The target is a phosphoenolpyruvate--glycerone phosphotransferase from Eubacteriales. Its binding site spans helices, a strand and nearby loops, with many glutamates among hydrophobic side chains.

Target sequence: MVGILLVSHVQSLADGVKELAKMIAPSVPIVAIGGLPDGSPGTDVERIFSGLNEVDQGDGVMIFMDLGSAVMSTEMALEFDPNEKHIMQNAPMVEGTIVAASAIQAGSTLEEACSLVESQRNVDKF

Starting nanobody: EVQLVESGGGLVKPGGSLRLSCAASGRSISDFGMAWFRQAPGKEREFVSAIRLSGNTFYADSVKGRFTISRDNAKNSLYLQMNSLRAEDTAVYYCAANSRYRALRTPSVFDYWGQGTLVTVSS

Co-folded model of the target and the binder:
Amino acid sequence: MVGILLVSHVQSLADGVKELAKMIAPSVPIVAIGGLPDGSPGTDVERIFSGLNEVDQGDGVMIFMDLGSAVMSTEMALEFDPNEKHIMQNAPMVEGTIVAASAIQAGSTLEEACSLVESQRNVDKF
Amino acid sequence: EVQLVESGGGLVKPGGSLRLSCAASGRSISDFGMAWFRQAPGKEREFVSAIRLSGNTFYADSVKGRFTISRDNAKNSLYLQMNSLRAEDTAVYYCAANSRYRALRTPSVFDYWGQGTLVTVSS
């Protein structure tokens, strides 16, 4: 099953997005990484890398991030042990995660879920 | 679909410099992660340098401090400035592009490749 990694500067933000996704996609593996090891706001490359490995079941990982420094930290974590099935998503964190989780819950492959997130990344709420 | 064409290779003495260019057409390079790879005779294609959409740059340990990757979105081109060249830098250099946001050190993740440009570093 494709996994989802959530990367945020704030642990409670990542946890909240995971909670929302689990309401509609209870079977989807999701790991929420936020903040520094001491619990303060920020991003930590080692924690991101550990979360990436924790959530990966062999079918790939879709990665969602809150802000640009989380993107940079995630890019560094990807290069520690390069894997073609670990794919960062250029999409709004909340909306993108829900699209991905719903698709994965319905049996989508990594490529199918990535394509769906990409096609819906600019969808208006109203 | 993007087409990539490398240029700027040639013969240079050890300690010299070259600037490689990779001209893209068909699509904007601003949509891709971009990388340089090289292949010496009888060896596997190896990672040299990459630049991500974010502007983050990555280098192989063997070229750090000597090579600089850059891009110019207005000219739709990727560059590799190679300084302090050594004999072991002799290879065919390839430009590559990837439309997914992945790790960029592995040749298999790249969808688009140039034909390569030869760099020979020789006394």

Residues are numbered sequentially along each chain, without an antibody numbering scheme. Each step made one swap in the baseline, the best nanobody so far. All structures and binding effects here were computed, and only experiments could confirm them.

## Step 1: N56F

N56F, in CDR2, weakened predicted affinity for the target. The nanobody's Asn56 had rested against the target's Met72 and hydrogen bonded to its Glu75, both in a helix. A phenyl ring cannot donate that bond, which may explain the loss, though the variant could not be placed reliably. Asn56 stayed.

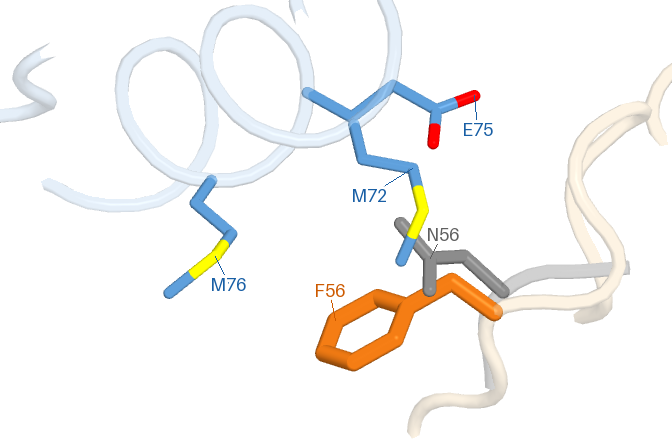
N56F near target Met72, Glu75 and Met76, with the old side chain in gray, the new one in orange and target residues in blue. Dashes in these pictures mark polar contacts in a single prediction; the text counts only contacts that most of the models share.

## Step 2: R105H

Relative to the baseline, R105H lowered computed affinity and was dropped. Arg105, in CDR3, had lain against the target's Glu79 and formed a salt bridge with it. The variant's binding geometry was uncertain, but histidine, shorter and mostly neutral, was probably a poor partner for that carboxylate.

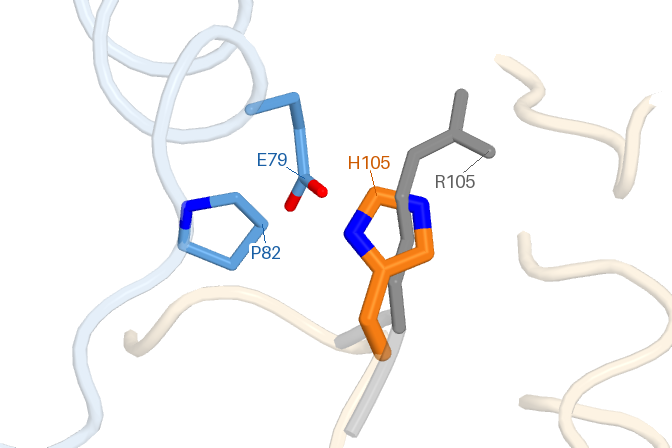
R105H beside target Glu79 and Pro82.

## Step 3: A103Y

The A103Y variant's modelled engagement with the target faded sharply. Ala103 of CDR3 had set its methyl group against Pro82 in a target loop. No dependable structure emerged for tyrosine, so a lack of room for its ring is only an inference. Alanine remained.

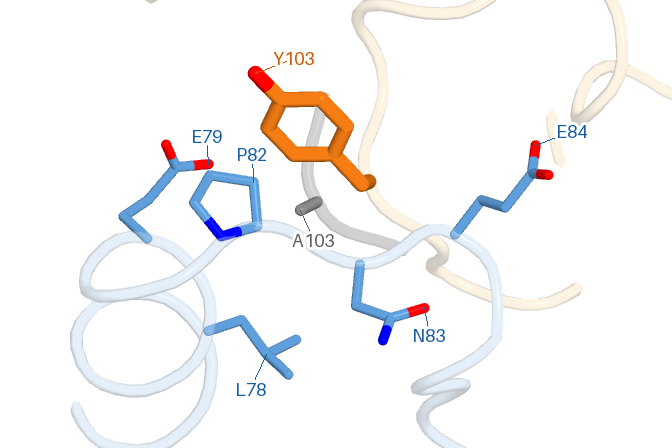
A103Y with target Leu78, Glu79 and Pro82 through Glu84.

## Step 4: R102H

R102H left predicted affinity about where it was. Arg102, in CDR3, had touched the target's Glu84 and Ile87 and hydrogen bonded to the Glu84 backbone. Histidine kept the packing without the bond, suggesting that this bond contributed little. With no clear gain, the baseline kept arginine.

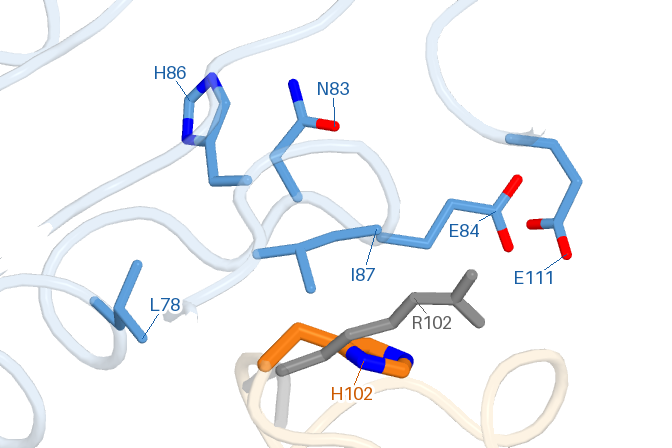
R102H among target residues including Glu84, His86 and Ile87.

## Step 5: L104W

Against the baseline, L104W cut computed affinity steeply and was set aside. Leu104 of CDR3 had hydrogen bonded to the target's Glu79 through its own backbone. Tryptophan has the same backbone atoms, so its bulk may have disturbed how the loop sat, although the modelled complex was too uncertain to show this.

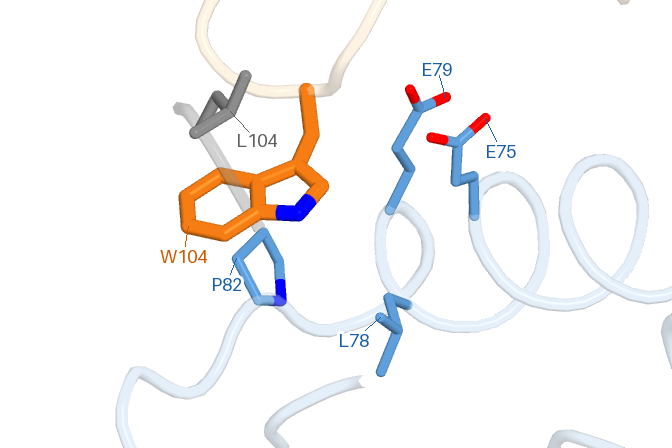
L104W near target Glu75, Leu78, Glu79 and Pro82.

## Step 6: R105Q

The R105Q variant's hold on the target was predicted to loosen. Glutamine can form hydrogen bonds, but it lacks the charge behind Arg105's salt bridge to the target's Glu79. Its own contacts could not be established. Taken with the histidine result, this suggested that arginine's charge, reach or both mattered, and Arg105 stayed.

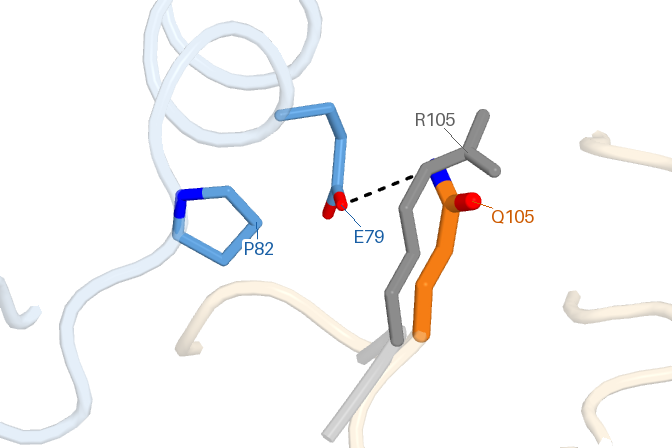
R105Q alongside target Glu79 and Pro82.

## Step 7: S54I

S54I reduced expected affinity and was not kept. In CDR2, Ser54 had hydrogen bonded to the target's Glu75. Isoleucine replaces a small hydroxyl-bearing side chain with a branched hydrocarbon, plausibly a poor neighbor for a charged group. There was no trustworthy placement of the variant to check that against.

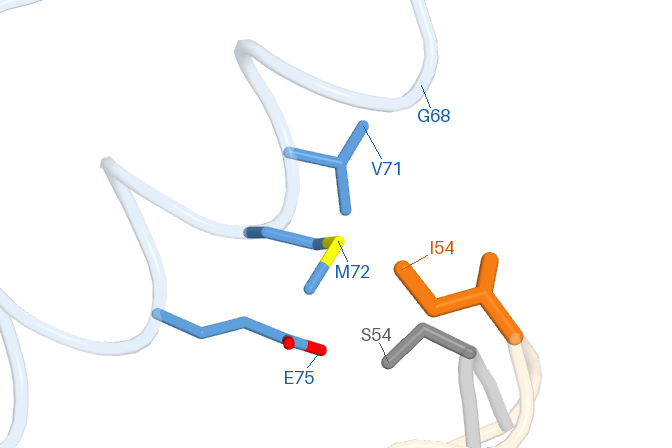
S54I near target Gly68, Val71, Met72 and Glu75.

## Step 8: R52S

Compared with the baseline, R52S raised predicted affinity. Arg52, in CDR2, had leaned on the target's Glu75 and made a salt bridge to its Glu79. Serine gave up the bridge, stayed in contact with Glu75 and added a hydrogen bond to it. Nearby, the nanobody's Ser54 gained a backbone hydrogen bond to that same glutamate and contact with the target's Met72. In CDR3, Arg100 lost its salt bridge to the target's Glu118.

The smaller residue may have let CDR2 settle more snugly around Glu75, outweighing the lost charge pairs. R52S became the baseline.

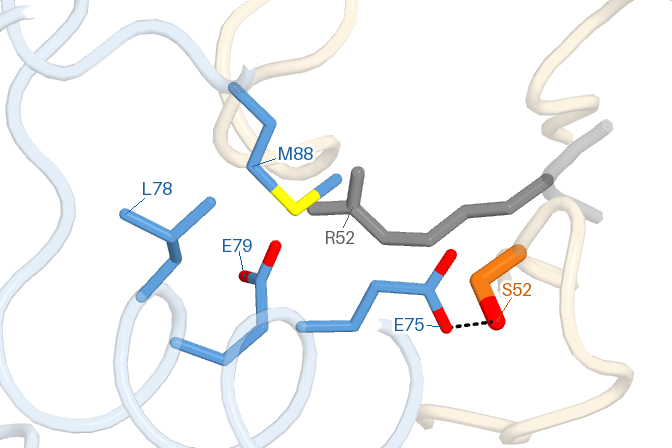
R52S with target Glu75, Leu78, Glu79 and Met88.

## Step 9: A103S

The A103S variant's computed engagement remained roughly steady. In the new baseline, the nanobody's Ala103 nestled against the target's Leu78 and Pro82. Serine kept the Pro82 contact and traded Leu78 for a hydrogen bond to the target's Glu79, apparently an even exchange. Set beside tyrosine's result, this suggested that size mattered more here than polarity. Alanine was retained.

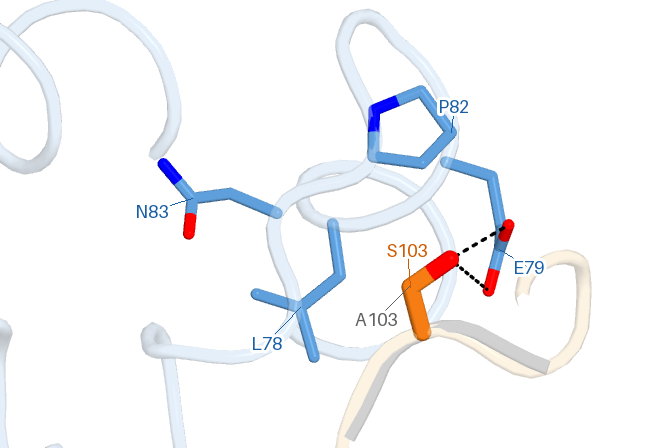
A103S beside target Leu78, Glu79, Pro82 and Asn83.

## Step 10: S108Y

S108Y weakened modelled affinity and was discarded. Ser108 of CDR3 had hydrogen bonded to Glu84 in the target's loop, whereas tyrosine only lay against that residue. An aromatic surface probably offered the glutamate less than a well-placed hydroxyl had.

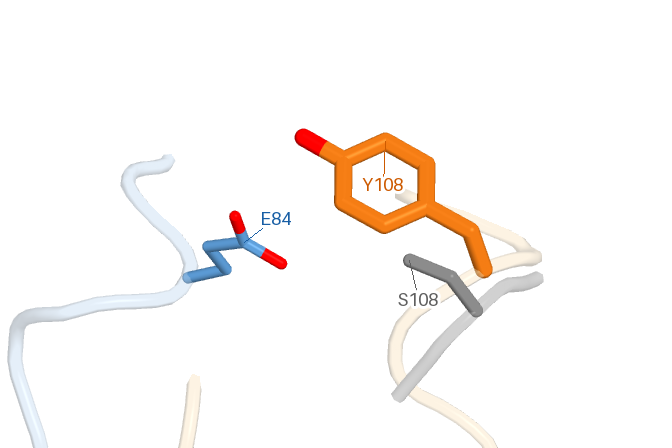
S108Y next to target Glu84.

## Step 11: L53W

L53W lifted predicted affinity far above the baseline. Leu53, in CDR2, had only grazed the target's Glu75. Tryptophan reached Met88 on the target's strand and packed against it, while the nanobody's Ser54 lost contact with the target's Met72.

A broad indole ring suits methionine's flexible, sulfur-containing side chain, and this new hydrophobic contact likely drove the gain. L53W joined R52S in the baseline.

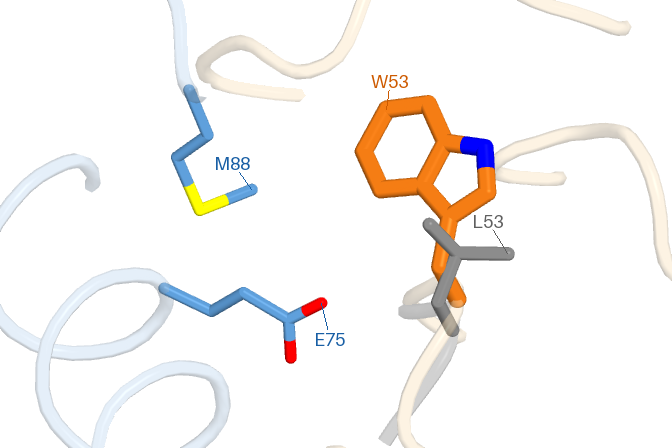
L53W with target Glu75 and Met88.

## Step 12: S54F

The S54F variant's predicted engagement fell heavily. The nanobody's Ser54 had bonded to the target's Glu75 through both side chain and backbone, and phenylalanine exchanged those bonds for contact with the target's Val71. Elsewhere in CDR2, Asn56 picked up packing against target Met72, but Ser52 lost its packing against target Glu75 and Trp53 came away from target Met88.

The ring seemed to unsettle its neighbors as well as removing hydrogen bonds. As with isoleucine, a larger hydrophobic residue fared worse than serine, which stayed.

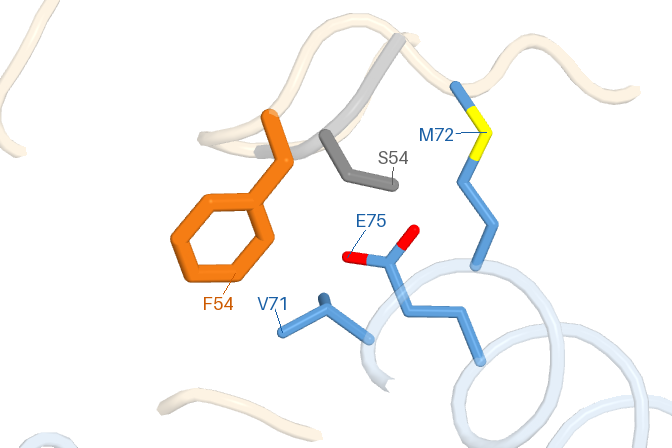
S54F near target Val71, Met72 and Glu75.

## Step 13: Y101H

Y101H diminished computed affinity. Tyr101, in CDR3, had made a backbone-to-backbone hydrogen bond with the target's Met88, pressed against Met88 and Asn90, and hydrogen bonded to the latter. Histidine preserved the Met88 interactions but lost those with Asn90, probably because it is too short to reach. Tyrosine was kept.

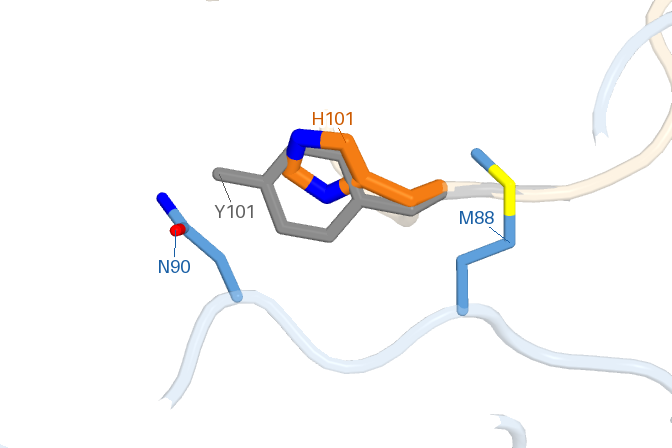
Y101H beside target Met88 and Asn90.

## Step 14: R100N

R100N kept expected affinity near the baseline. Arg100 of CDR3 had formed a salt bridge with the target's Glu111, while asparagine merely brushed the target's Ile87. The contacts alone did not explain why this cost so little, though salt bridges often add little when water can solvate both partners. The swap was not carried forward.

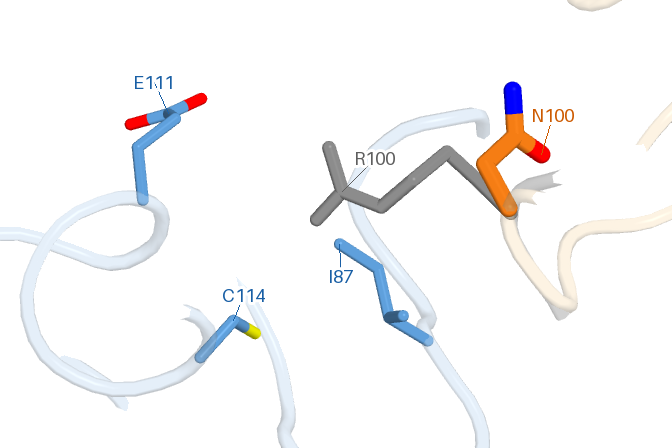
R100N with target Ile87, Glu111 and Cys114.

## Step 15: N56R

The N56R variant's modelled grip on the target weakened greatly. The nanobody's Asn56 had hydrogen bonded to the target's Glu75 and to the backbone of its Met72. Arginine lost those bonds and lay against the target's Met76 instead. Positive charge was not enough, even on this acidic surface. Like phenylalanine earlier, arginine apparently could not stand in for a short, precisely placed amide, so Asn56 remained.

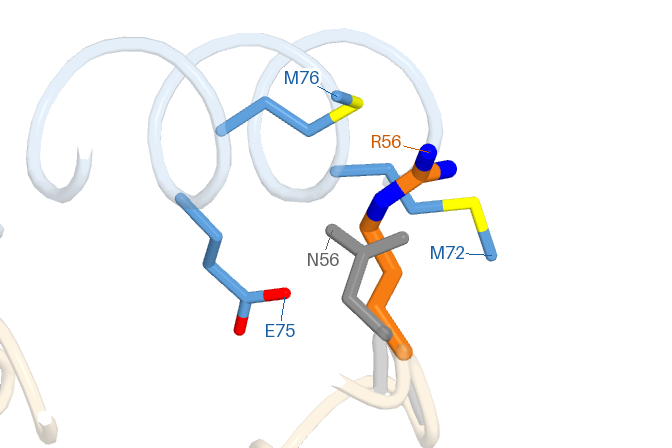
N56R near target Met72, Glu75 and Met76.

## The resulting design

The best design overall carried R52S/L53W. It was predicted to bind far better than the start, with a confidently modelled interface.

Final nanobody: EVQLVESGGGLVKPGGSLRLSCAASGRSISDFGMAWFRQAPGKEREFVSAISWSGNTFYADSVKGRFTISRDNAKNSLYLQMNSLRAEDTAVYYCAANSRYRALRTPSVFDYWGQGTLVTVSS

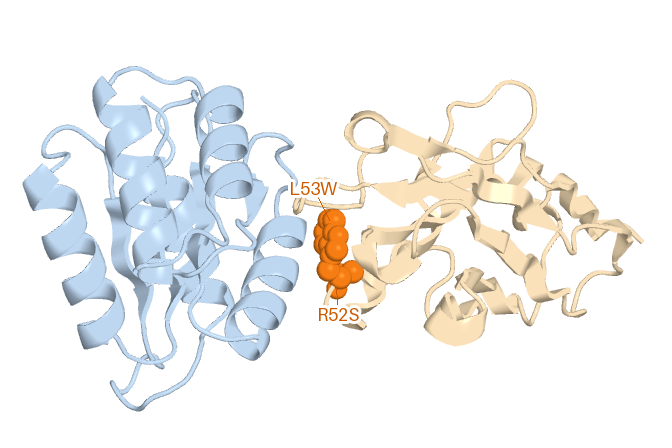
The whole final complex, with the target in pale blue, the nanobody in pale orange and the R52S/L53W side chains as orange spheres.

## What this target wants

In CDR2, the predictions favored small polar side chains around the target's Glu75, with Ser52, Ser54 and Asn56 all hydrogen bonding to it. They favored large aromatics at the target's Met88, where the nanobody's Trp53 and Tyr101 packed, the tyrosine also reaching the target's Asn90.

Around the target's Glu79 and Pro82, the preferred nanobody had a long, positive Arg105, a small alanine or serine at 103, and leucine rather than tryptophan at 104. Its Phe58 and Val109 added packing but were never varied, while positions 100 and 102 each tolerated the swap tried.

The predictions argued against extra bulk at nanobody positions 52, 54, 56, 103, 104 and 108, and against shortening Tyr101 or Arg105. Despite the many glutamates, they favored positive charge only where its geometry fit, and a larger ring where it could reach a hydrophobic partner without displacing hydrogen bonds.